Target, a type III secretion system chaperone from Archaea: MLTLSIVDHIASLLDSVDIKYTREDNVLMMRWKTDHFEDLKIKIVTNKDESWAYIVAPFTNFYEVEETKRMKLAYDMLKESWKANGVKFAIDDDDDIIVIAETNDTDLTGEEVRTLVGHVVHACDTLWEIYPA

Starting binder: VEDLLRAYDDWRRGGSFRDFLDALARYMRAQGELFFYYYYPDDDDLEEANLRYANSFFRSLGYSSLEDFIRRLQ

A model of the two together, with the target as the first chain:
């Protein structure tokens, strides 16, 4: 109960670099204005045993994409994952398209957290650019 | 660079803070730096929060503040 969790640690790192967030239980939420998003929501969550933290932006369900455009979108997501630093595009178990970065680094710094968040935010703008009209 | 300095001057004269931050983000991305700002529609302190974040960002790049960065562009 009084043991510092990985989420508590990450929250203190966000404070150290003046990143504004809200917290509900063990979920941290950030909201960003970007080139393509007026209110991009990014959350930080952990796995069950708190050995990993994930910085996640969920998007629409893959099957809401027009059927004839799905293969190109999936192909583009794979190619952009190759180009991106420390972040990937994925389709999760619910078939939702996501942008996700992960870390298990116990020596993470505030600047490193800001960098990971920045990569996730940038990848979200990339996803918007490749997302079919 | 001219668009950024103009947006800064406009903001200082009572103009749009968001227009300034948009110009800053565009400029920094052209320089290879990922600067984004945030928006919390229910937060009265949005300008102050973004300024604190921006100052922290530019300190990590070796400037003393956002204003220091802008001053050196002039």
């Amino acid at each position: 109960m009084l043991t510092l969790s990985i989420v508590d640690h990450i929250a203190s790192l966000l404070d150290s670099v003046d990143i504004k967030y809200t917290r509900e239980d063990n979920v941290l939420m950030m909201r960003w204005k970007t080139d393509h998003f007026e209110d991009l929501k990014i959350k930080i969550v952990t796995n069950k045993d708190e050995s990993w933290a994930y910085i996640v932006a969920p998007f629409t369900n893959f099957y809401e994409v027009e059927e004839t455009k799905r293969m190109k979108l999936a192909y583009d997501m794979l190619k952009e994952s190759w180009k991106a630093n420390g972040v990937k595009f994925a389709i999760d178990d619910d078939d939702d398209i996501i942008v996700i970065a992960e870390t298990n680094d116990t020596d993470l710094t505030g600047e490193e957290v800001r960098t990971l968040v920045g990569h996730v935010v940038h990848a979200c703008d990339t996803l918007w650019e490749i997302y079919p009209a | 660079v001219e668009d950024l300095l103009r947006a800064y001057d406009d903001w200082r004269r009572g103009g749009s803070f968001r227009d300034f931050l948009d110009a800053l983000a565009r400029y920094m991305r052209a320089q290879g730096e990922l600067f984004f700002y945030y928006y919390y529609p229910d937060d009265d302190d949005l300008e102050e929060a973004n300024l604190r974040y921006a100052n922290s960002f530019f300190r990590s790049l070796g400037y003393s503040s956002l204003e220091d960065f802008i001053r050196r562009l002039q």

All structures and binding effects here are computed predictions that experiments would have to confirm.

## Design 1

Introduced into the starting binder, F to Y at position 36 and F to Y at position 57 produce a predicted gain in binding. In the binder's loop, Y36 keeps its predecessor's packing against target T34, V121 and H122, reaches W32, and hydrogen-bonds to H122. In helix 3, Y57 rests against target R114, which F57 only grazed. Either replacement could account for the gain, and both are kept.

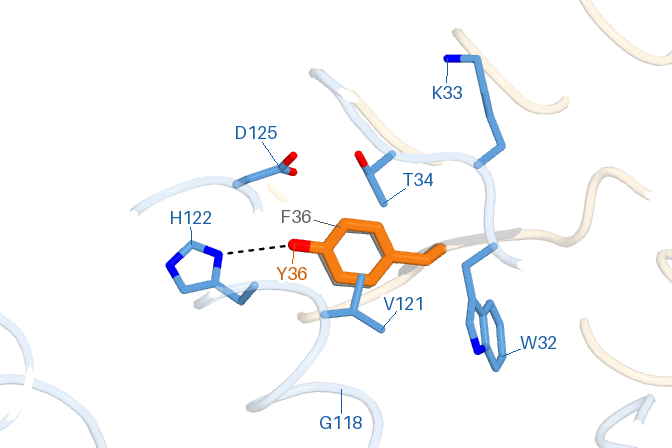
F to Y at position 36 beside target W32, T34, V121 and H122, with the old side chain gray, the new one orange and target residues blue. These views use one predicted model apiece and draw its polar contacts as dashes; the text counts only contacts that most of the models share.

## Design 2

Bearing L to K at position 34 and Y to I at position 36, the binder is predicted to bind less strongly than design 1. Loop residue L34 lay against target G118, H119 and H122; K34 retains only H122 and adds salt bridges to D35 and D125. I36 loses all contact with H122. The exposed charge pairs apparently fail to repay the lost packing and hydrogen bond.

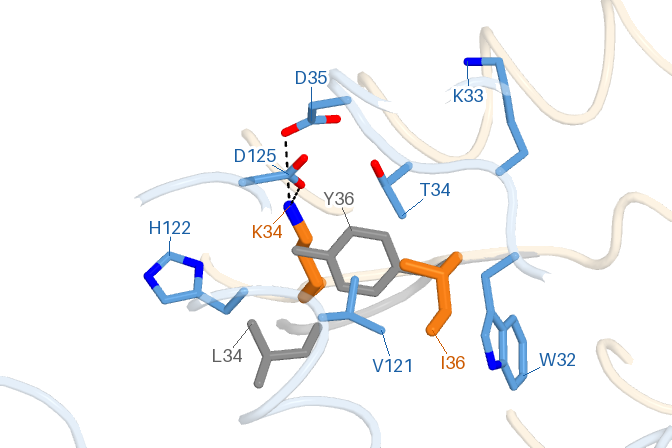
Y to I at position 36 and L to K at position 34, near target D35, H122 and D125.

## Design 3

With D to E at position 22, R to D at position 29 and L to K at position 34, predicted affinity falls. Binder helix 2 loses two salt bridges, D22 to target K33 and R29 to target D35, and D29 now faces a like charge. K34 pairs with D35 but gives up the leucine's packing. Design 1 remains the best design so far.

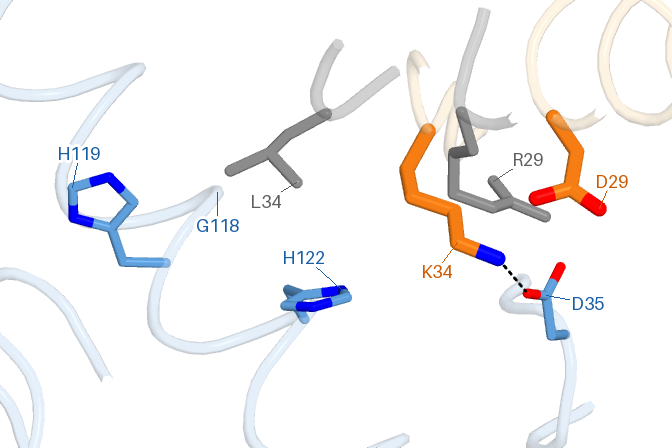
L to K at position 34 and R to D at position 29, near target D35, H119 and H122.

## Design 4

D to Q at position 22 and R to L at position 29 produce much weaker predicted binding. Both remove charges that paired with the target, at K33 and D35 respectively. The binder can no longer be placed reliably, so its new contacts are unknown, but the result suggests that these bridges help position it.

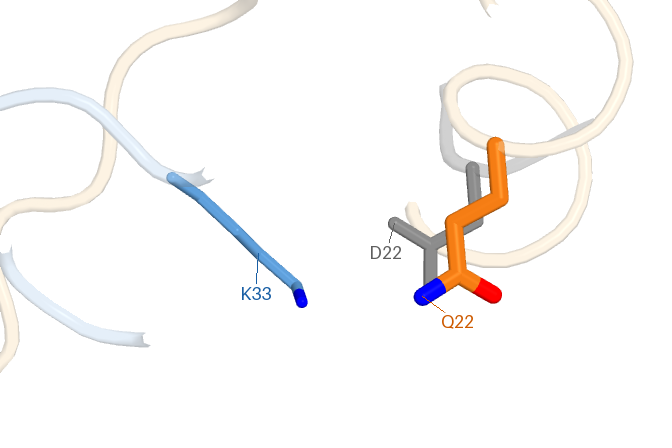
D to Q at position 22, with target K33.

## Design 5

Introduced into design 1, Y to F at position 38 and S to D at position 60 produce a large predicted gain. Loop residue F38 still packs against target I19, K20 and W32, without the tyrosine's hydrogen bonds to the D18 and K20 backbone. In helix 3, D60 turns a hydrogen bond with target R114 into a salt bridge, despite the like charge of nearby E111. A nonpolar ring may suit the first site and an acid the second. Both replacements are carried forward.

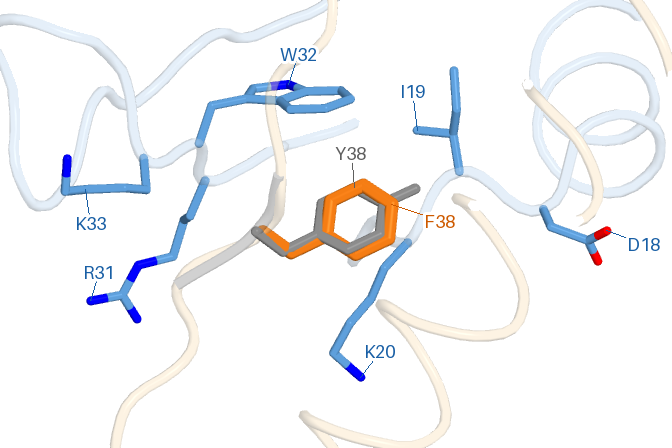
Y to F at position 38, beside target I19, K20 and W32.

## Design 6

Bearing R to Q at position 29, Y to A at position 53 and D to S at position 60, the binder is expected to bind far less strongly than design 5. The salt bridges to target D35 and R114 disappear. In helix 3, Y53 covered target D18, I19, W32 and R114, whereas the small alanine scarcely reaches D18. Any of these losses could contribute.

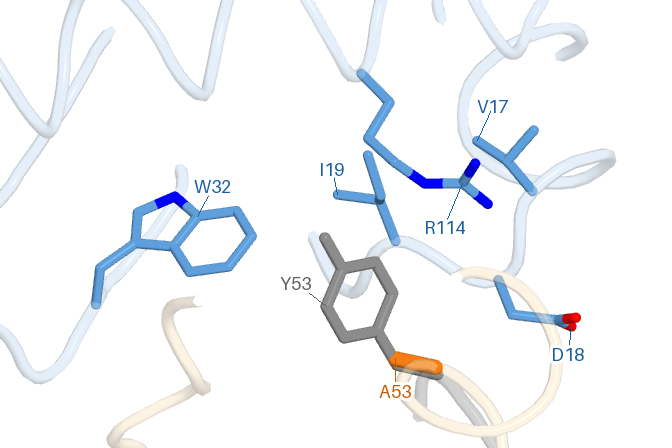
Y to A at position 53, with target D18, I19, W32 and R114.

## Design 7

With R to H at position 29 and A to E at position 49, modelled affinity falls. Histidine, shorter and mostly uncharged, loses the bridge to target D35. In helix 3, E49 only brushes target K20, as alanine did. Elsewhere, hydrogen bonds from binder Y36 to H122 and from the binder Y39 backbone to R31 are lost, outweighing, it seems, some added packing.

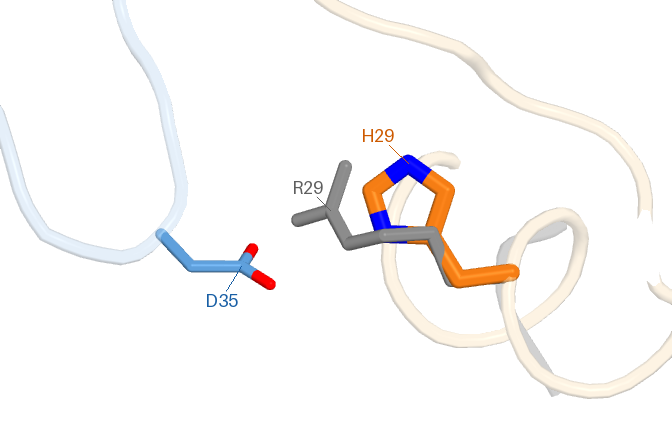
R to H at position 29, with target D35.

## Design 8

Y to A at position 39, L to I at position 46 and F to L at position 58 produce tighter predicted binding than design 5. Loop residue A39 keeps the backbone hydrogen bond to target R31 and packs against R31, W32 and D39, where tyrosine lay against E38 and D39. A small side chain may fit this strand more closely. In helix 3, I46 gains contact with target K20, while position 58 makes no lasting contact before or after. All three enter the best design so far.

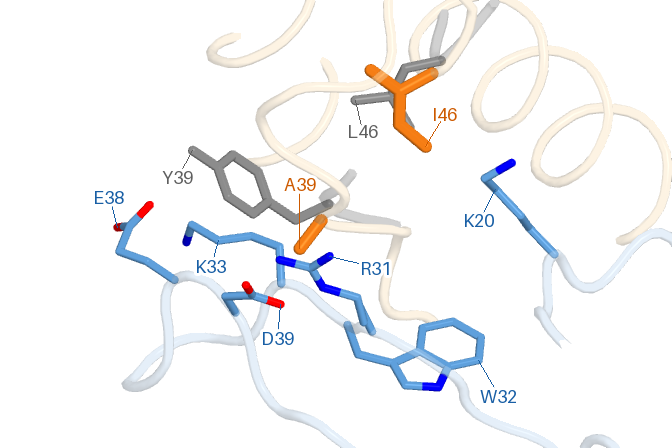
Y to A at position 39 and L to I at position 46, near target K20, R31, W32 and D39.

## Design 9

Introduced into design 8, Y to E at position 37 and Y to L at position 57 produce a predicted loss in binding. Loop residue E37 preserves the backbone hydrogen bond and packing with target K33 and adds a salt bridge to it. L57 still lies against target R114. These contacts do not explain the loss, though both replacements remove an aromatic ring beside a positive side chain.

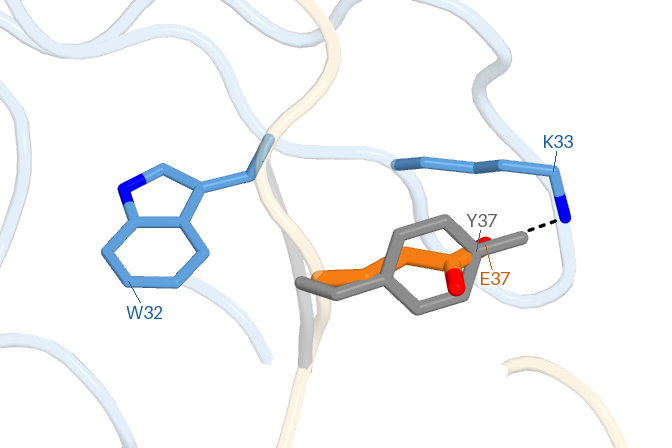
Y to E at position 37, beside target W32 and K33.

## Design 10

Bearing A to L at position 39 and Y to Q at position 53, the binder is predicted to bind far less strongly. L39 loses the backbone hydrogen bond to target R31 and touches only K33. Q53 trades packing against target I19, W32 and R114 for D18 alone, and binder F38 leaves I19. The hydrophobic center of the interface appears to loosen.

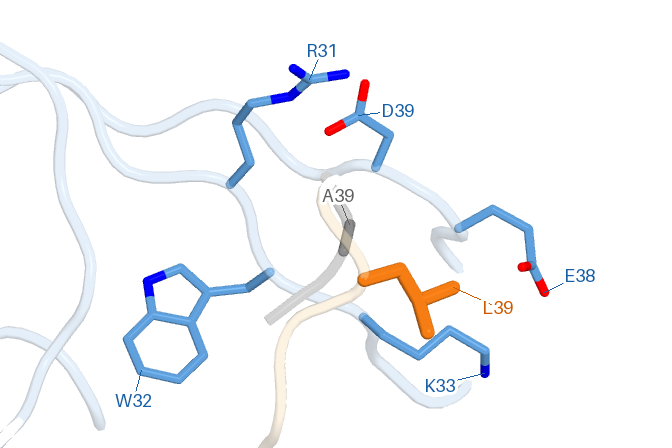
A to L at position 39, with target R31, W32, K33 and D39.

## Design 11

With R to H at position 29, F to P at position 38 and Y to R at position 40, computed affinity falls sharply. H29 again loses the bridge to target D35, and P38 retains only W32 of the ring's three partners. Loop residue Y40 packed against target K20 and R31 and hydrogen-bonded to the M29 and R31 backbone. R40 keeps only K20, and its positive charge probably suits this basic patch poorly.

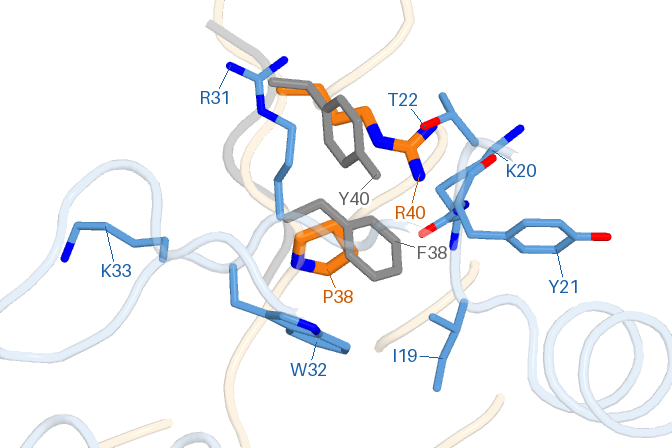
Y to R at position 40 and F to P at position 38, near target I19, K20, R31 and W32.

## Design 12

D to W at position 22 and L to S at position 34 produce much weaker predicted binding. W22 cannot form the salt bridge to target K33 and hardly contacts it. S34 reaches target G118 but no longer H119 or H122, presumably being too small to cover this helix surface.

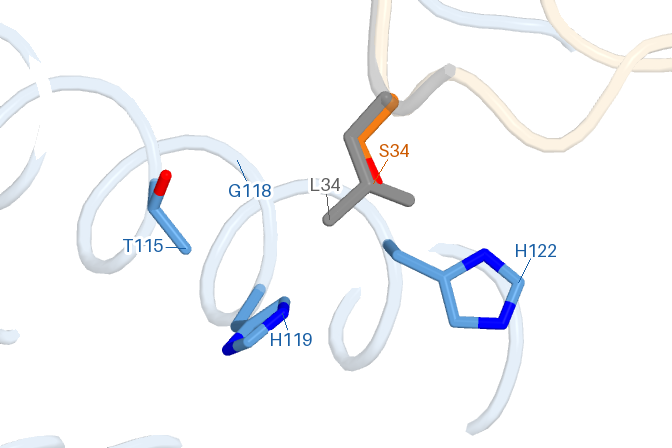
L to S at position 34, with target G118, H119 and H122.

## Design 13

Introduced into design 8, Y to N at position 36 and Y to K at position 53 produce a large predicted loss. Both tyrosines packed against target W32, with Y36 also covering V121 and H122, and Y53 covering I19 and R114. No dependable binding arrangement emerges for the polar replacements, which suggests that at least one ring anchors the interface.

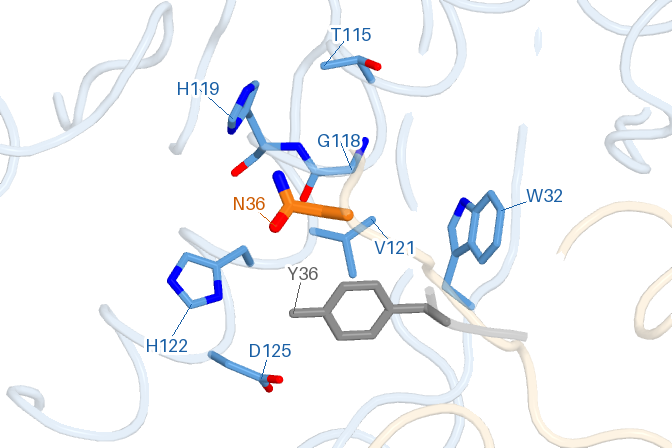
Y to N at position 36, laid onto the earlier design's pose, near target W32, V121 and H122.

## Design 14

Bearing F to Y at position 38, A to Y at position 39 and Y to F at position 57, the binder is expected to bind far less strongly. Y38 regains hydrogen bonds to the target backbone at D18 and K20, Y39 shifts its packing from R31 and W32 toward E38, and F57 still meets R114. Contacts alone poorly explain so large a loss, but each replacement undoes part of an earlier gain.

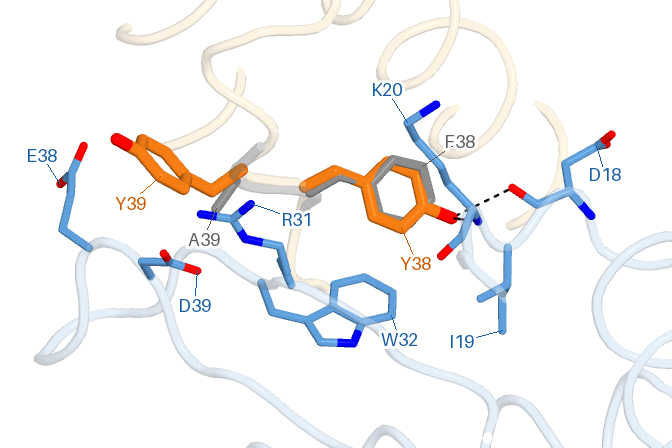
F to Y at position 38 and A to Y at position 39, near target D18, K20, R31 and E38.

## Design 15

With F to Y at position 38 and A to F at position 49, predicted affinity falls steeply. Y38 again hydrogen-bonds to the target backbone and F49 packs against target K20, but binder Y53 loses contact with target I19. The added bulk may displace Y53, or burying the hydroxyl may cost more than its bonds return.

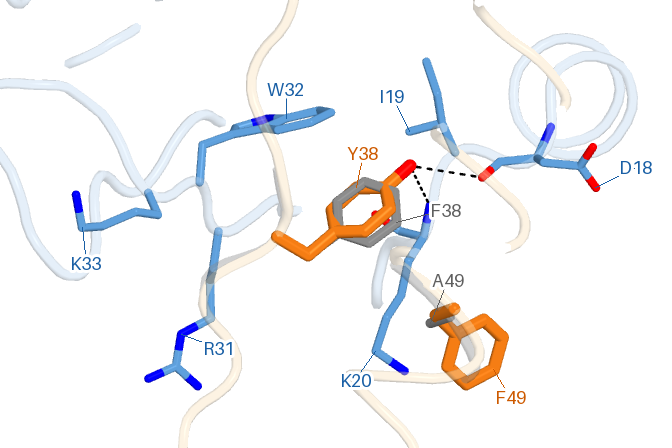
F to Y at position 38 and A to F at position 49, near target D18, I19, K20 and W32.

## Design 16

R to Y at position 18 and F to V at position 38 produce weaker predicted binding. In helix 2, Y18 forfeits the arginine's salt bridge to target E38 and finds no stable partner. The smaller V38 keeps target K20 and W32 but misses I19, and binder A39 loses packing against R31 and D39.

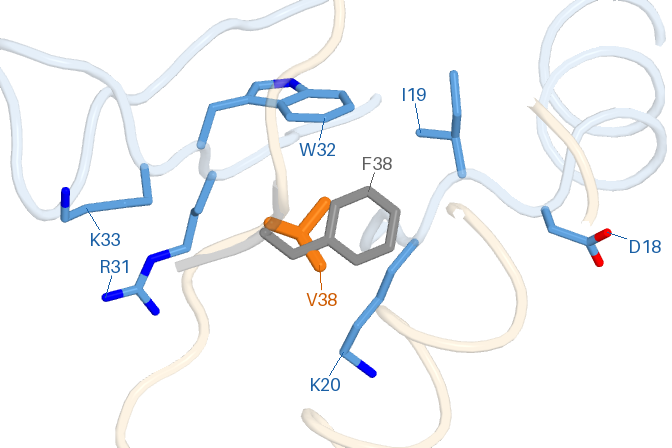
F to V at position 38, with target I19, K20 and W32.

## Final design

Design 8 is the best overall and is predicted to bind far more strongly than the starting binder. It carries the replacements Y36, F38, A39, I46, Y57, L58 and D60.

Final binder: VEDLLRAYDDWRRGGSFRDFLDALARYMRAQGELFYYFAYPDDDDIEEANLRYANSYLRDLGYSSLEDFIRRLQ

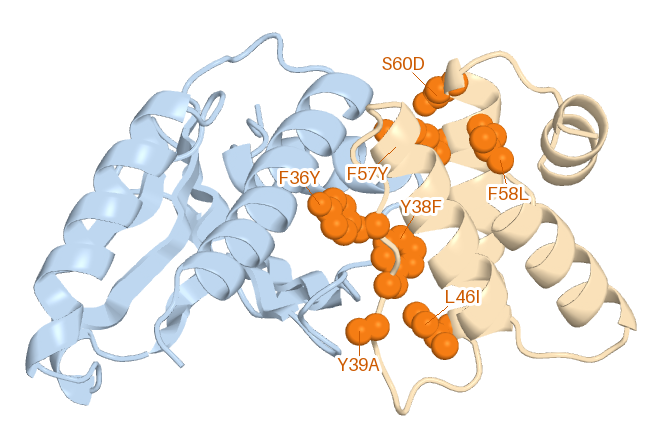
The final complex, with the target pale blue, the binder pale orange and side chains that differ from the start as orange spheres.

## What the target wants

Because every design combines replacements, preferences at single positions are inferences. The predictions favor aromatic binder residues around target W32: Y36 reaching V121 and H122, and F38 and Y53 covering I19. Beside them, they favor leucine at 34 against the target helix, a small residue at 39 with its backbone bonded to R31, and Y40 over K20 and R31. Y37, I46 and Y57 add packing against target K33, K20 and R114, respectively.

Around this center, the predictions favor complementary charges: binder R18 with target E38, D22 with K33, R29 with D35, and D60 with R114. They disfavor breaking these pairs, putting small or polar residues in place of the central rings, enlarging position 39, and restoring tyrosine at 38. They also disfavor giving up leucine at 34 or tyrosine at 37 for a new salt bridge, since no design making that trade improves.